Fitting antibody loops to a MarR family regulator

How does an antibody hold a surface where greasy side chains, exposed backbone and charges of both signs lie close together? That is the problem posed by this site on a MarR family winged helix-turn-helix transcriptional regulator from Chitinophagaceae.

Here is the target: MIPSKEFEHIRNTLDAITSLRSAMRQFISKKIKEGNYDITYEMMQLLLVLWRGHEVNQQEIANLLIKNKASITPLIDNLSKRKLVVRTEDPSDRRNKIIALTKAGREYMEAFSPVLDDFFHRIETGVTMAELEMVSEVLMKMRRNLVS

And here is the starting antibody Fv: VH: EVQLVESGGGLVQPGGSLRLSCAASGFTFSNYAMNWVRQAPGKGLEWVGEIRTMFFDITTHYAESVKGRFTISRDDSKNSLYLQMNSLKTEDTAVYYCARLPESGLLRGDPTYKESPWGQGTTVTVSS VL: DIVMTQTPLSLSVTPGQPASISCKSSQSFPPSIEGYFLNWVLQKPGQSPQRLIYEASKRSSGVPDRFSGSGSGTDFTLKISRVEAEDVGVYYCMQLRRRKTFGQGTKLEIK

Predicted complex (target, then binder):
């Protein structure tokens, strides 16, 4: 089937976004395996959310990882078994637990942080600040169009 | 140099409204959750609320004493934090600080990530 | 909300002598994260607050090693091994769970 020219430019942009996300996943997954971090990519994604967000409830994690809460529970259970995360109560919403990194979890992420530094240096190579600002503005505009 | 500068304080009558601003510089403002903390005359510190980053959908949390009356917002393009205060009470009289309270993590690429700067404060007086 | 209770509320200390401030929380922090959410903040006279200690025991940049934090569960302590004149001010413990709270403050003065 020959693609329609009507939406050629936006389709090309969305394909580039998808390709970039795949490359980012492959880079991180390779580093997890090479560094023997002994977790899955999905578990690392959850740890990265907690690394950014001090305390994060299960629904927020599900939304950020684009998964339902039932899919998040096994990831939290596995990380809790490894003593990297802990569940605490949310007194304002009993349906959602608050998830936080343990001390061991923070140390684990500190050990991973050189990988994140390498990732950022690589991905920005040959990209100007002006280009990053323009892309960020455009991506946020497209997001607003879908959520408004 | 990391700086936070509050403005917009003043005298207002009970039931009135006031909008506070906080200008940030010296760090990537959009990467950090921001907080308002207040201190009534001769009293201790009281947390007012927080606003998180775009990554967390700009969600806000408030102390029970101000919930429904105060609204925190941010404009990342202007490196600015705001506090809209409505239905003000005499109990809201305080010095208001903006603060970056600590978050661990991904922000290591920013050399200021472990810092916890506070502004100098702006005074709000609610009286008849 | 988690209530943070400081003792004493006031200290008067001879220069060079130690000082100790206690902070007790109304809810126990889980052992695996016990100190993670606990900070100590100093407000010197006429100044805005500044952080001294984070994660219960880690000193902020530029904070002298005569300051130390410790504690677990519900009980946390800030110690100053040798008080100096520049240490005067009000010390607050602060917990950083989702709804943040401060202790009442402990005013430290030089005798």
């Amino acid at each position: 089937m020959i693609p329609s020219k009507e939406f050629e430019h936006i389709r090309n942009t969305l394909d580039a976004i998808t390709s970039l996300r795949s490359a980012m996943r492959q880079f991180i997954s390779k580093k997890i395996k090479e560094g023997n971090y002994d977790i899955t990519y999905e578990m690392m994604q959850l740890l990265l959310v907690l690394w950014r967000g001090h305390e994060v409830n299960q629904q927020e994690i599900a939304n950020l990882l684009i998964k339902n809460k039932a899919s998040i529970t096994p990831l939290i259970d596995n990380l809790s078994k490894r003593k990297l995360v802990v569940r605490t109560e949310d007194p304002s919403d009993r349906r959602n637990k608050i998830i936080a990194l343990t001390k061991a979890g923070r140390e684990y992420m500190e050990a991973f942080s050189p990988v994140l530094d390498d990732f950022f240096h690589r991905i920005e190579t040959g990209v100007t600040m002006a280009e990053l600002e323009m892309v960020s503005e455009v991506l946020m505009k497209m997001r607003r169009n879908l959520v408004s | 140099e990391v700086q936070l500068v509050e403005s917009g304080g003043g005298l207002v009558q009970p039931g009135g409204s006031l909008r506070l601003s906080c200008a940030a510089s010296g760090f990537t403002f959009s990467n950090y959750a921001m907080n308002w903390v207040r201190q009534a005359p001769g009293k201790g510190l009281e947390w007012v609320g927080e606003i998180r980053t775009m990554f967390f959908d700009i969600t806000t949390h408030y102390a029970e004493s101000v919930k429904g009356r105060f609204t925190i917002s941010r404009d990342d393009s202007k490196n600015s934090l705001y506090l809209q205060m409505n239905s003000l009470k005499t109990e809201d009289t305080a010095v208001y600080y903006c603060a970056r309270l600590p978050e661990s993590g991904l922000l290591r690429g920013d050399p200021t990530y472990k810092e916890s700067p506070w502004g100098q404060g702006t005074t709000v007086t609610v009286s008849s | 909300d988690i209530v943070m209770t400081q003792t004493p509320l006031s200290l008067s200390v001879t220069p060079g002598q130690p000082a100790s401030i206690s902070c007790k929380s109304s809810q126990s922090f889980p052992p695996s994260i016990e100190g993670y959410f606990l900070n100590w903040v100093l407000q010197k006279p006429g100044q805005s607050p500044q952080r001294l200690i984070y994660e219960a025991s880690k000193r902020s940049s530029g904070v002298p090693d005569r300051f130390s934090g410790s504690g677990s569960g519900t009980d946390f302590t800030l110690k100053i091994s040798r008080v100096e004149a520049e240490d005067v001010g009000v010390y607050y413990c602060m917990q950083l769970r989702r709804r943040k709270t401060f202790g009442q403050g402990t005013k430290l003065e030089i005798k």

Residues are numbered sequentially along each chain, not by an antibody convention. Every structure and binding effect I describe is computed, and none is measured. We compare each design with the parent sequence, meaning the best one so far.

We begin with heavy-chain Leu106 to Gly, light-chain Phe37 to Tyr and light-chain Arg97 to His. What happens to predicted binding is that it falls sharply. Glycine gives up the leucine's packing against target Arg52 and Phe120, tyrosine loses the snug fit against target His54 and Glu55, and histidine drops the salt bridge to that glutamate. Any of these losses could matter, and we keep the parent sequence.

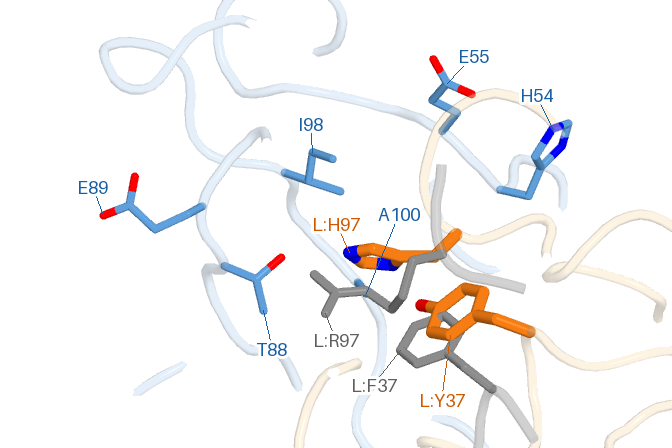
Light-chain Arg97 to His and Phe37 to Tyr, with old side chains in gray, new ones in orange, and target residues including His54, Glu55 and Thr88 in blue. The close-ups each come from a single predicted structure, whose polar contacts are dashed; only those that persist from model to model count as bonds in the text.

Next come heavy-chain Thr59 to Asn, heavy-chain Arg108 to Met and light-chain Glu55 to Tyr. Predicted affinity is greatly diminished, and no reliable binding arrangement emerges. The original residues touch the target lightly at most, so their contacts do not explain this.

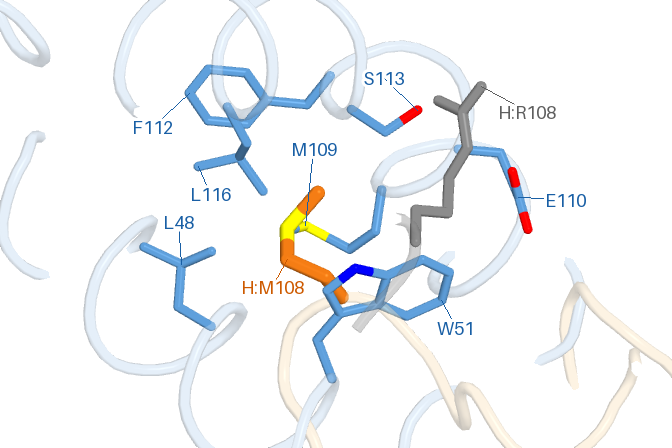
Heavy-chain Arg108 to Met, overlaid on the parent pose near target Trp51, Glu110 and Ser113.

As long as light-chain Leu96 to Phe is included, the antibody is expected to fall far short of the parent sequence. The leucine hydrogen-bonds to target His54 through its backbone, which phenylalanine could also do, yet the variant cannot be placed with confidence. Perhaps the larger ring disturbs the shape of CDR-L3.

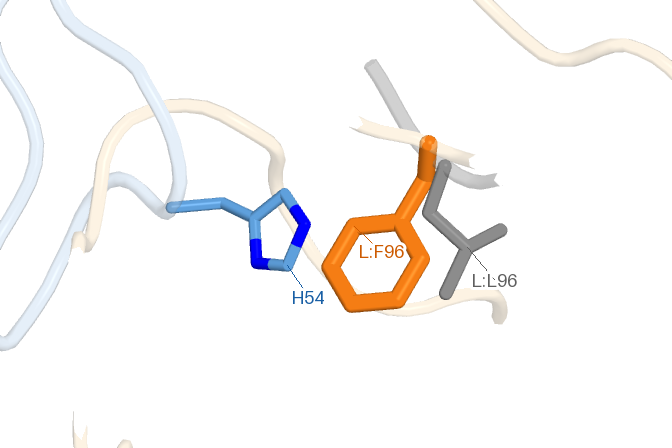
Light-chain Leu96 to Phe, overlaid on the parent pose beside target His54.

Should we change light-chain Tyr36 to Glu, recognition is predicted to continue much as before. Tyrosine lies against target Arg106. Glutamate keeps that contact, adds a salt bridge to it and reaches target His54. The cost of stripping water from the charges may cancel the gain, and we leave the edit behind.

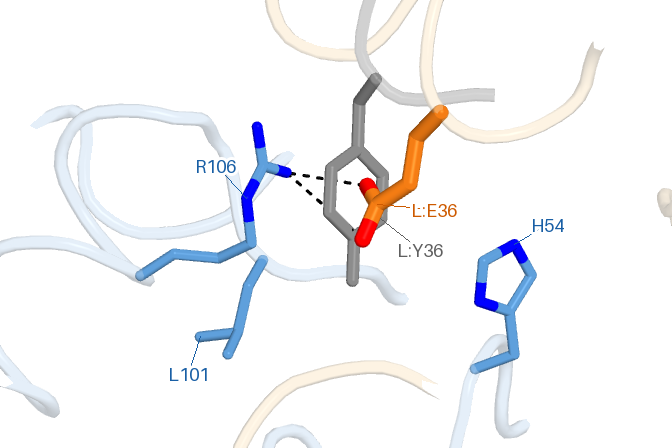
Light-chain Tyr36 to Glu, with target His54, Leu101 and Arg106.

With heavy-chain Glu103 to Ile, the modelled interaction is strongly disfavoured. This CDR-H3 glutamate has no steady contact with the target, so contacts cannot tell us why the variant lacks a dependable pose. A branched, greasy residue might change how the loop folds.

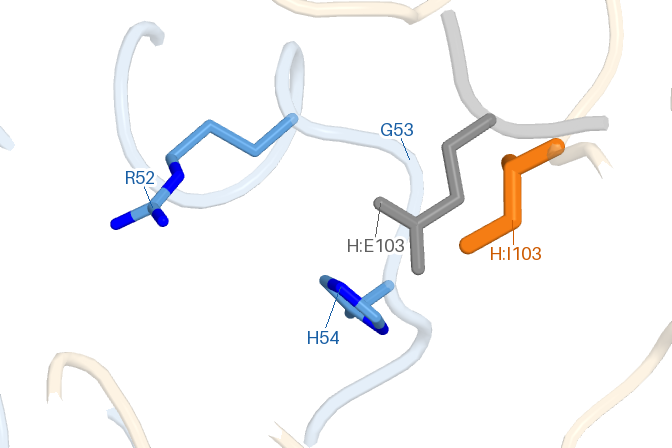
Heavy-chain Glu103 to Ile, near target Arg52, Gly53 and His54.

What happens with heavy-chain Phe56 to Tyr? Predicted binding stays about where it is. The phenylalanine, in CDR-H2, nestles among target Arg52, Gly53, Val56 and Leu64. Tyrosine keeps most of that packing and hydrogen-bonds to the backbone of target Val49. There seems to be room for a hydroxyl but little reward, and phenylalanine stays.

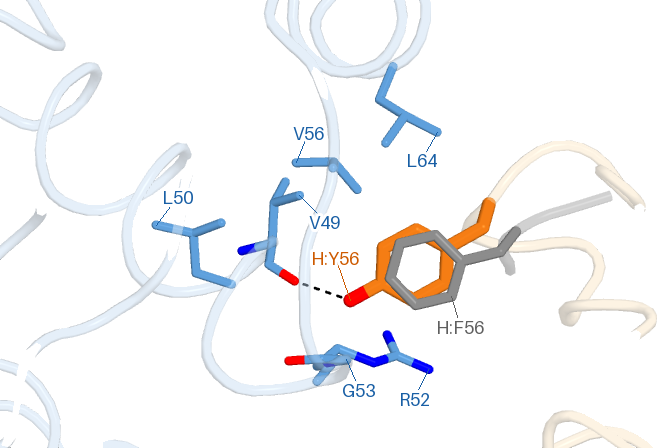
Heavy-chain Phe56 to Tyr, among target Val49, Arg52, Val56 and Leu64.

Next door, heavy-chain Phe55 to Ser leaves predicted affinity diminished. The ring covers target Val49, Arg52 and Leu64, whereas serine only grazes the latter two. The salt bridge from heavy-chain Asp57 to target Arg143 also goes. A small polar residue probably buries too little of this greasy patch.

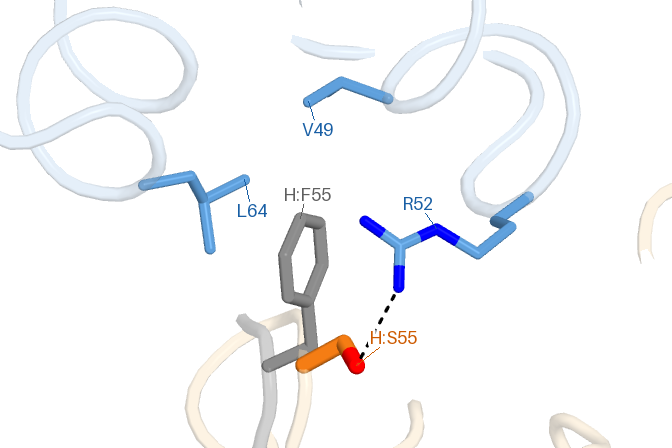
Heavy-chain Phe55 to Ser, facing target Val49, Arg52 and Leu64.

As long as it carries heavy-chain Arg52 to Trp, heavy-chain Arg108 to Pro and light-chain Arg98 to Val, the antibody is predicted to underperform badly. In the parent sequence, heavy-chain Arg52 and light-chain Arg98 both pair with target Glu60. Those charges are now gone, and no convincing complex forms. The proline could also distort CDR-H3, so we cannot single out a cause.

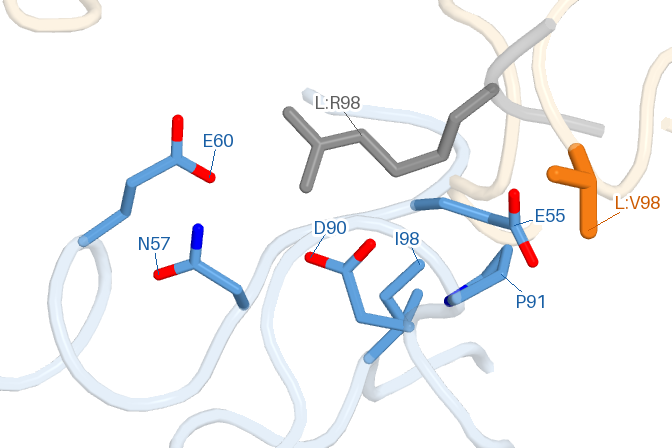
Light-chain Arg98 to Val, overlaid on the parent pose near target Glu55, Glu60 and Ile98.

Should we change heavy-chain Ile58 to Tyr, recognition is predicted to improve. Isoleucine makes no lasting contact, while tyrosine reaches target Arg143 and rests against it. An aromatic ring suits arginine's long chain and flat charged tip, which plausibly explains the gain. This design becomes the parent sequence.

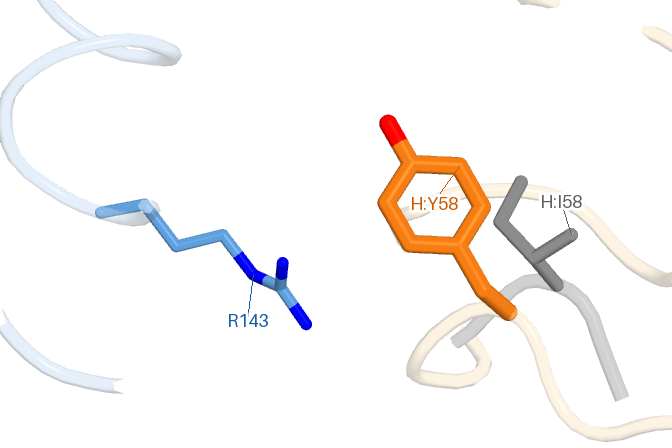
Heavy-chain Ile58 to Tyr, beside target Arg143.

With heavy-chain Asp57 to Asn, heavy-chain Leu106 to Trp and light-chain Arg98 to Lys, the computed interaction is favoured. Tryptophan keeps the leucine's contacts with target Trp51, Arg52 and Phe120, and extends to Leu48 and Leu116. Lysine holds on to the hydrogen bond with target Glu55 but moves its salt bridge from target Glu60 to Asp90. Asparagine gives up the salt bridge to target Arg143. Filling the hydrophobic patch is a tempting explanation, though no design isolates it. We carry all three edits forward.

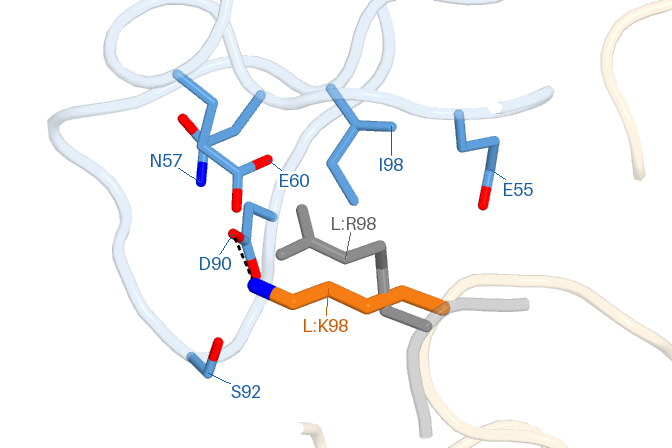
Light-chain Arg98 to Lys, with target Glu55, Glu60, Asp90 and Ile98.

Now take heavy-chain Phe55 to Val, Phe56 to Pro and Tyr58 to Phe. Predicted binding goes down steeply, with no trustworthy pose. The adjacent phenylalanines together cover target Val49, Arg52, Gly53, Val56 and Leu64, while the tyrosine by now only brushes target Met140 and Arg143. I suspect the lost rings, or proline's constraint on the backbone, but the effects are entangled.

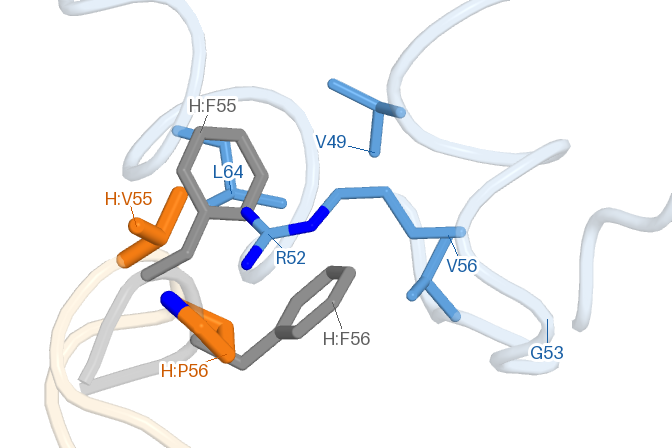
Heavy-chain Phe56 to Pro and Phe55 to Val, with target Val49, Arg52, Val56 and Leu64.

For heavy-chain Phe56 to Thr alone, predicted affinity is greatly diminished, and the antibody's position becomes uncertain. Threonine is probably too short to span the surface that the ring covers, including target Val49, Val56 and Leu64. Since tyrosine is tolerated here, the position appears to need aromatic bulk.

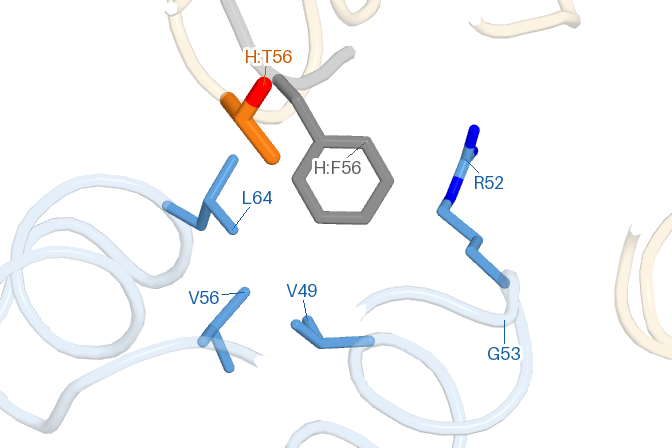
Heavy-chain Phe56 to Thr, among target Val49, Arg52, Gly53, Val56 and Leu64.

As long as heavy-chain Arg52 to Asp, light-chain Tyr36 to Trp and light-chain Phe37 to Leu are included, the antibody is expected to trail far behind the parent sequence. Aspartate loses the arginine's hydrogen bonds to the backbone of target Gly53 and Glu55, and brings negative charge toward an acidic region. Leucine no longer holds target His54 and Glu55, although tryptophan still lies against target Arg106. Either loss could contribute.

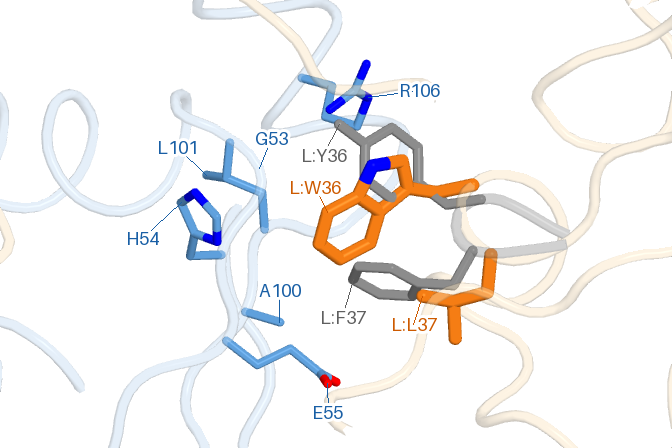
Light-chain Tyr36 to Trp and Phe37 to Leu, near target His54, Glu55 and Arg106.

Should we change heavy-chain Arg108 to Tyr, recognition is predicted to deteriorate severely. Arginine hydrogen-bonds to target Ser113. Tyrosine instead meets target Met24, Leu48 and Phe120, with the antibody bound in a different pose. Those greasy contacts belong to another arrangement, so we cannot read them as additions to the existing interface.

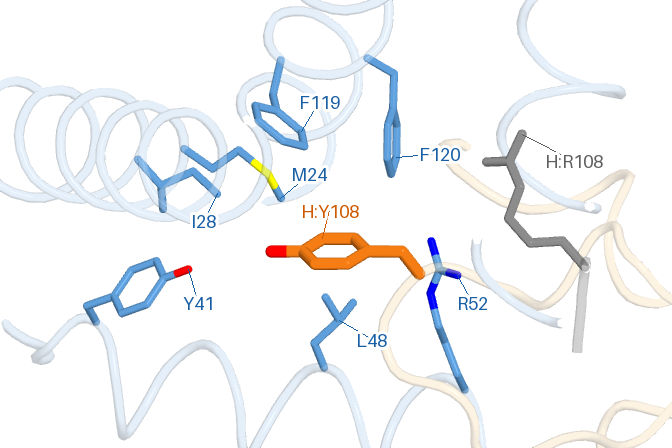
Heavy-chain Arg108 to Tyr, with the parent antibody overlaid on the variant's pose near target Met24, Leu48 and Phe120.

With heavy-chain Pro102 to Ser, the modelled interaction is favoured. Proline offers target His54 only a backbone hydrogen bond, whereas serine both hydrogen-bonds to it and packs against it. Nearby, heavy-chain Gly105 gains backbone hydrogen bonding with target Trp51, and heavy-chain Phe55 regains target Leu64. Removing the proline ring may let CDR-H3 settle more closely. This becomes the parent sequence.

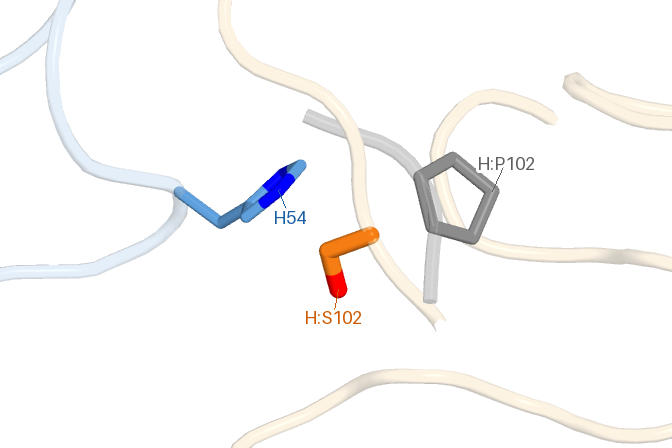
Heavy-chain Pro102 to Ser, beside target His54.

What happens with heavy-chain Phe55 to Tyr, Asn57 to Glu and Arg108 to Ser? Predicted binding drops a long way. Tyrosine loses contact with target Val49, and glutamate, despite its complementary charge, fails to replace the hydrogen bond to target Arg143. Serine touches target Phe120 but forfeits the salt bridge that arginine now makes with target Asp117. Hydrogen bonds from CDR-H3 to the backbone of target Trp51 also disappear, so the damage may be shared.

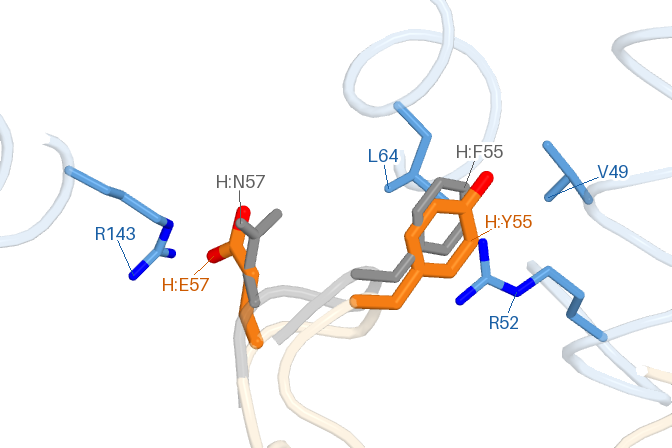
Heavy-chain Phe55 to Tyr and Asn57 to Glu, with target Val49, Arg52, Leu64 and Arg143.

For light-chain Tyr36 to Lys, predicted affinity is roughly retained. Lysine loses the tyrosine's contact with target His54 but still lies along target Arg106, despite their like charges. With glutamate also tolerated, packing seems to matter more here than charge. The parent sequence stands.

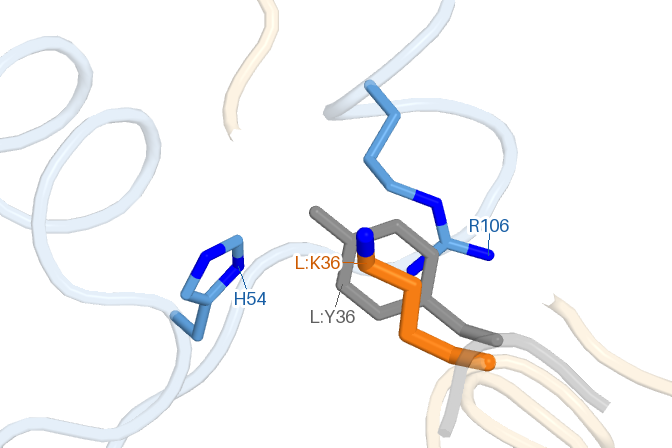
Light-chain Tyr36 to Lys, with target His54 and Arg106.

The best design of the series therefore carries heavy-chain Asp57 to Asn, Ile58 to Tyr, Pro102 to Ser and Leu106 to Trp, together with light-chain Arg98 to Lys. It is predicted to bind far better than the start, through a confidently modelled interface.

Here is its sequence: VH: EVQLVESGGGLVQPGGSLRLSCAASGFTFSNYAMNWVRQAPGKGLEWVGEIRTMFFNYTTHYAESVKGRFTISRDDSKNSLYLQMNSLKTEDTAVYYCARLSESGWLRGDPTYKESPWGQGTTVTVSS VL: DIVMTQTPLSLSVTPGQPASISCKSSQSFPPSIEGYFLNWVLQKPGQSPQRLIYEASKRSSGVPDRFSGSGSGTDFTLKISRVEAEDVGVYYCMQLRKRKTFGQGTKLEIK

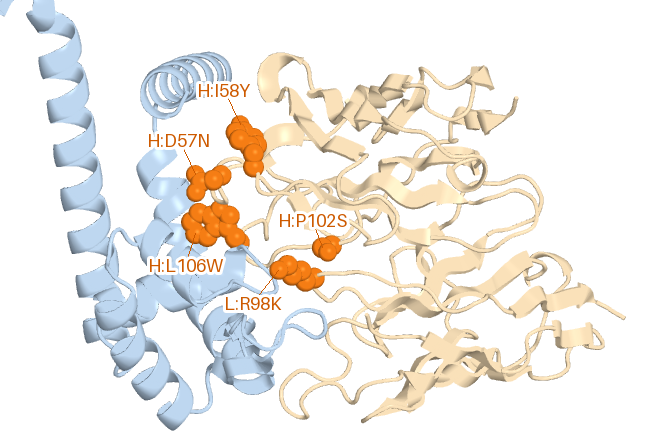
The whole complex, with the target in pale blue, the antibody in pale orange and side chains that differ from the start as orange spheres.

So what does this target want? The predictions favour aromatic rings at heavy-chain positions 55 and 56, over the patch around target Val49, Arg52 and Leu64. They favour a large hydrophobic residue at heavy-chain 106, against target Leu48, Trp51 and Phe120, though that evidence comes from combined edits. Single edits support serine at heavy-chain 102, beside target His54, and tyrosine at heavy-chain 58, although its packing on target Arg143 does not persist.

Around that core, the favoured designs offer positive side chains to the target's acids: heavy-chain Arg52 to Glu60, heavy-chain Arg108 to Asp117, light-chain Arg97 to Glu55 and light-chain Lys98 to Asp90. They also keep light-chain Phe37 against target His54 and Glu55, while light-chain 36 accepts either charge.

The predictions argue against shrinking the CDR-H2 phenylalanines or removing those positive charges. They also disfavour phenylalanine at light-chain 96 and isoleucine at heavy-chain 103, where a side chain with little direct contact may still help to hold its loop in shape.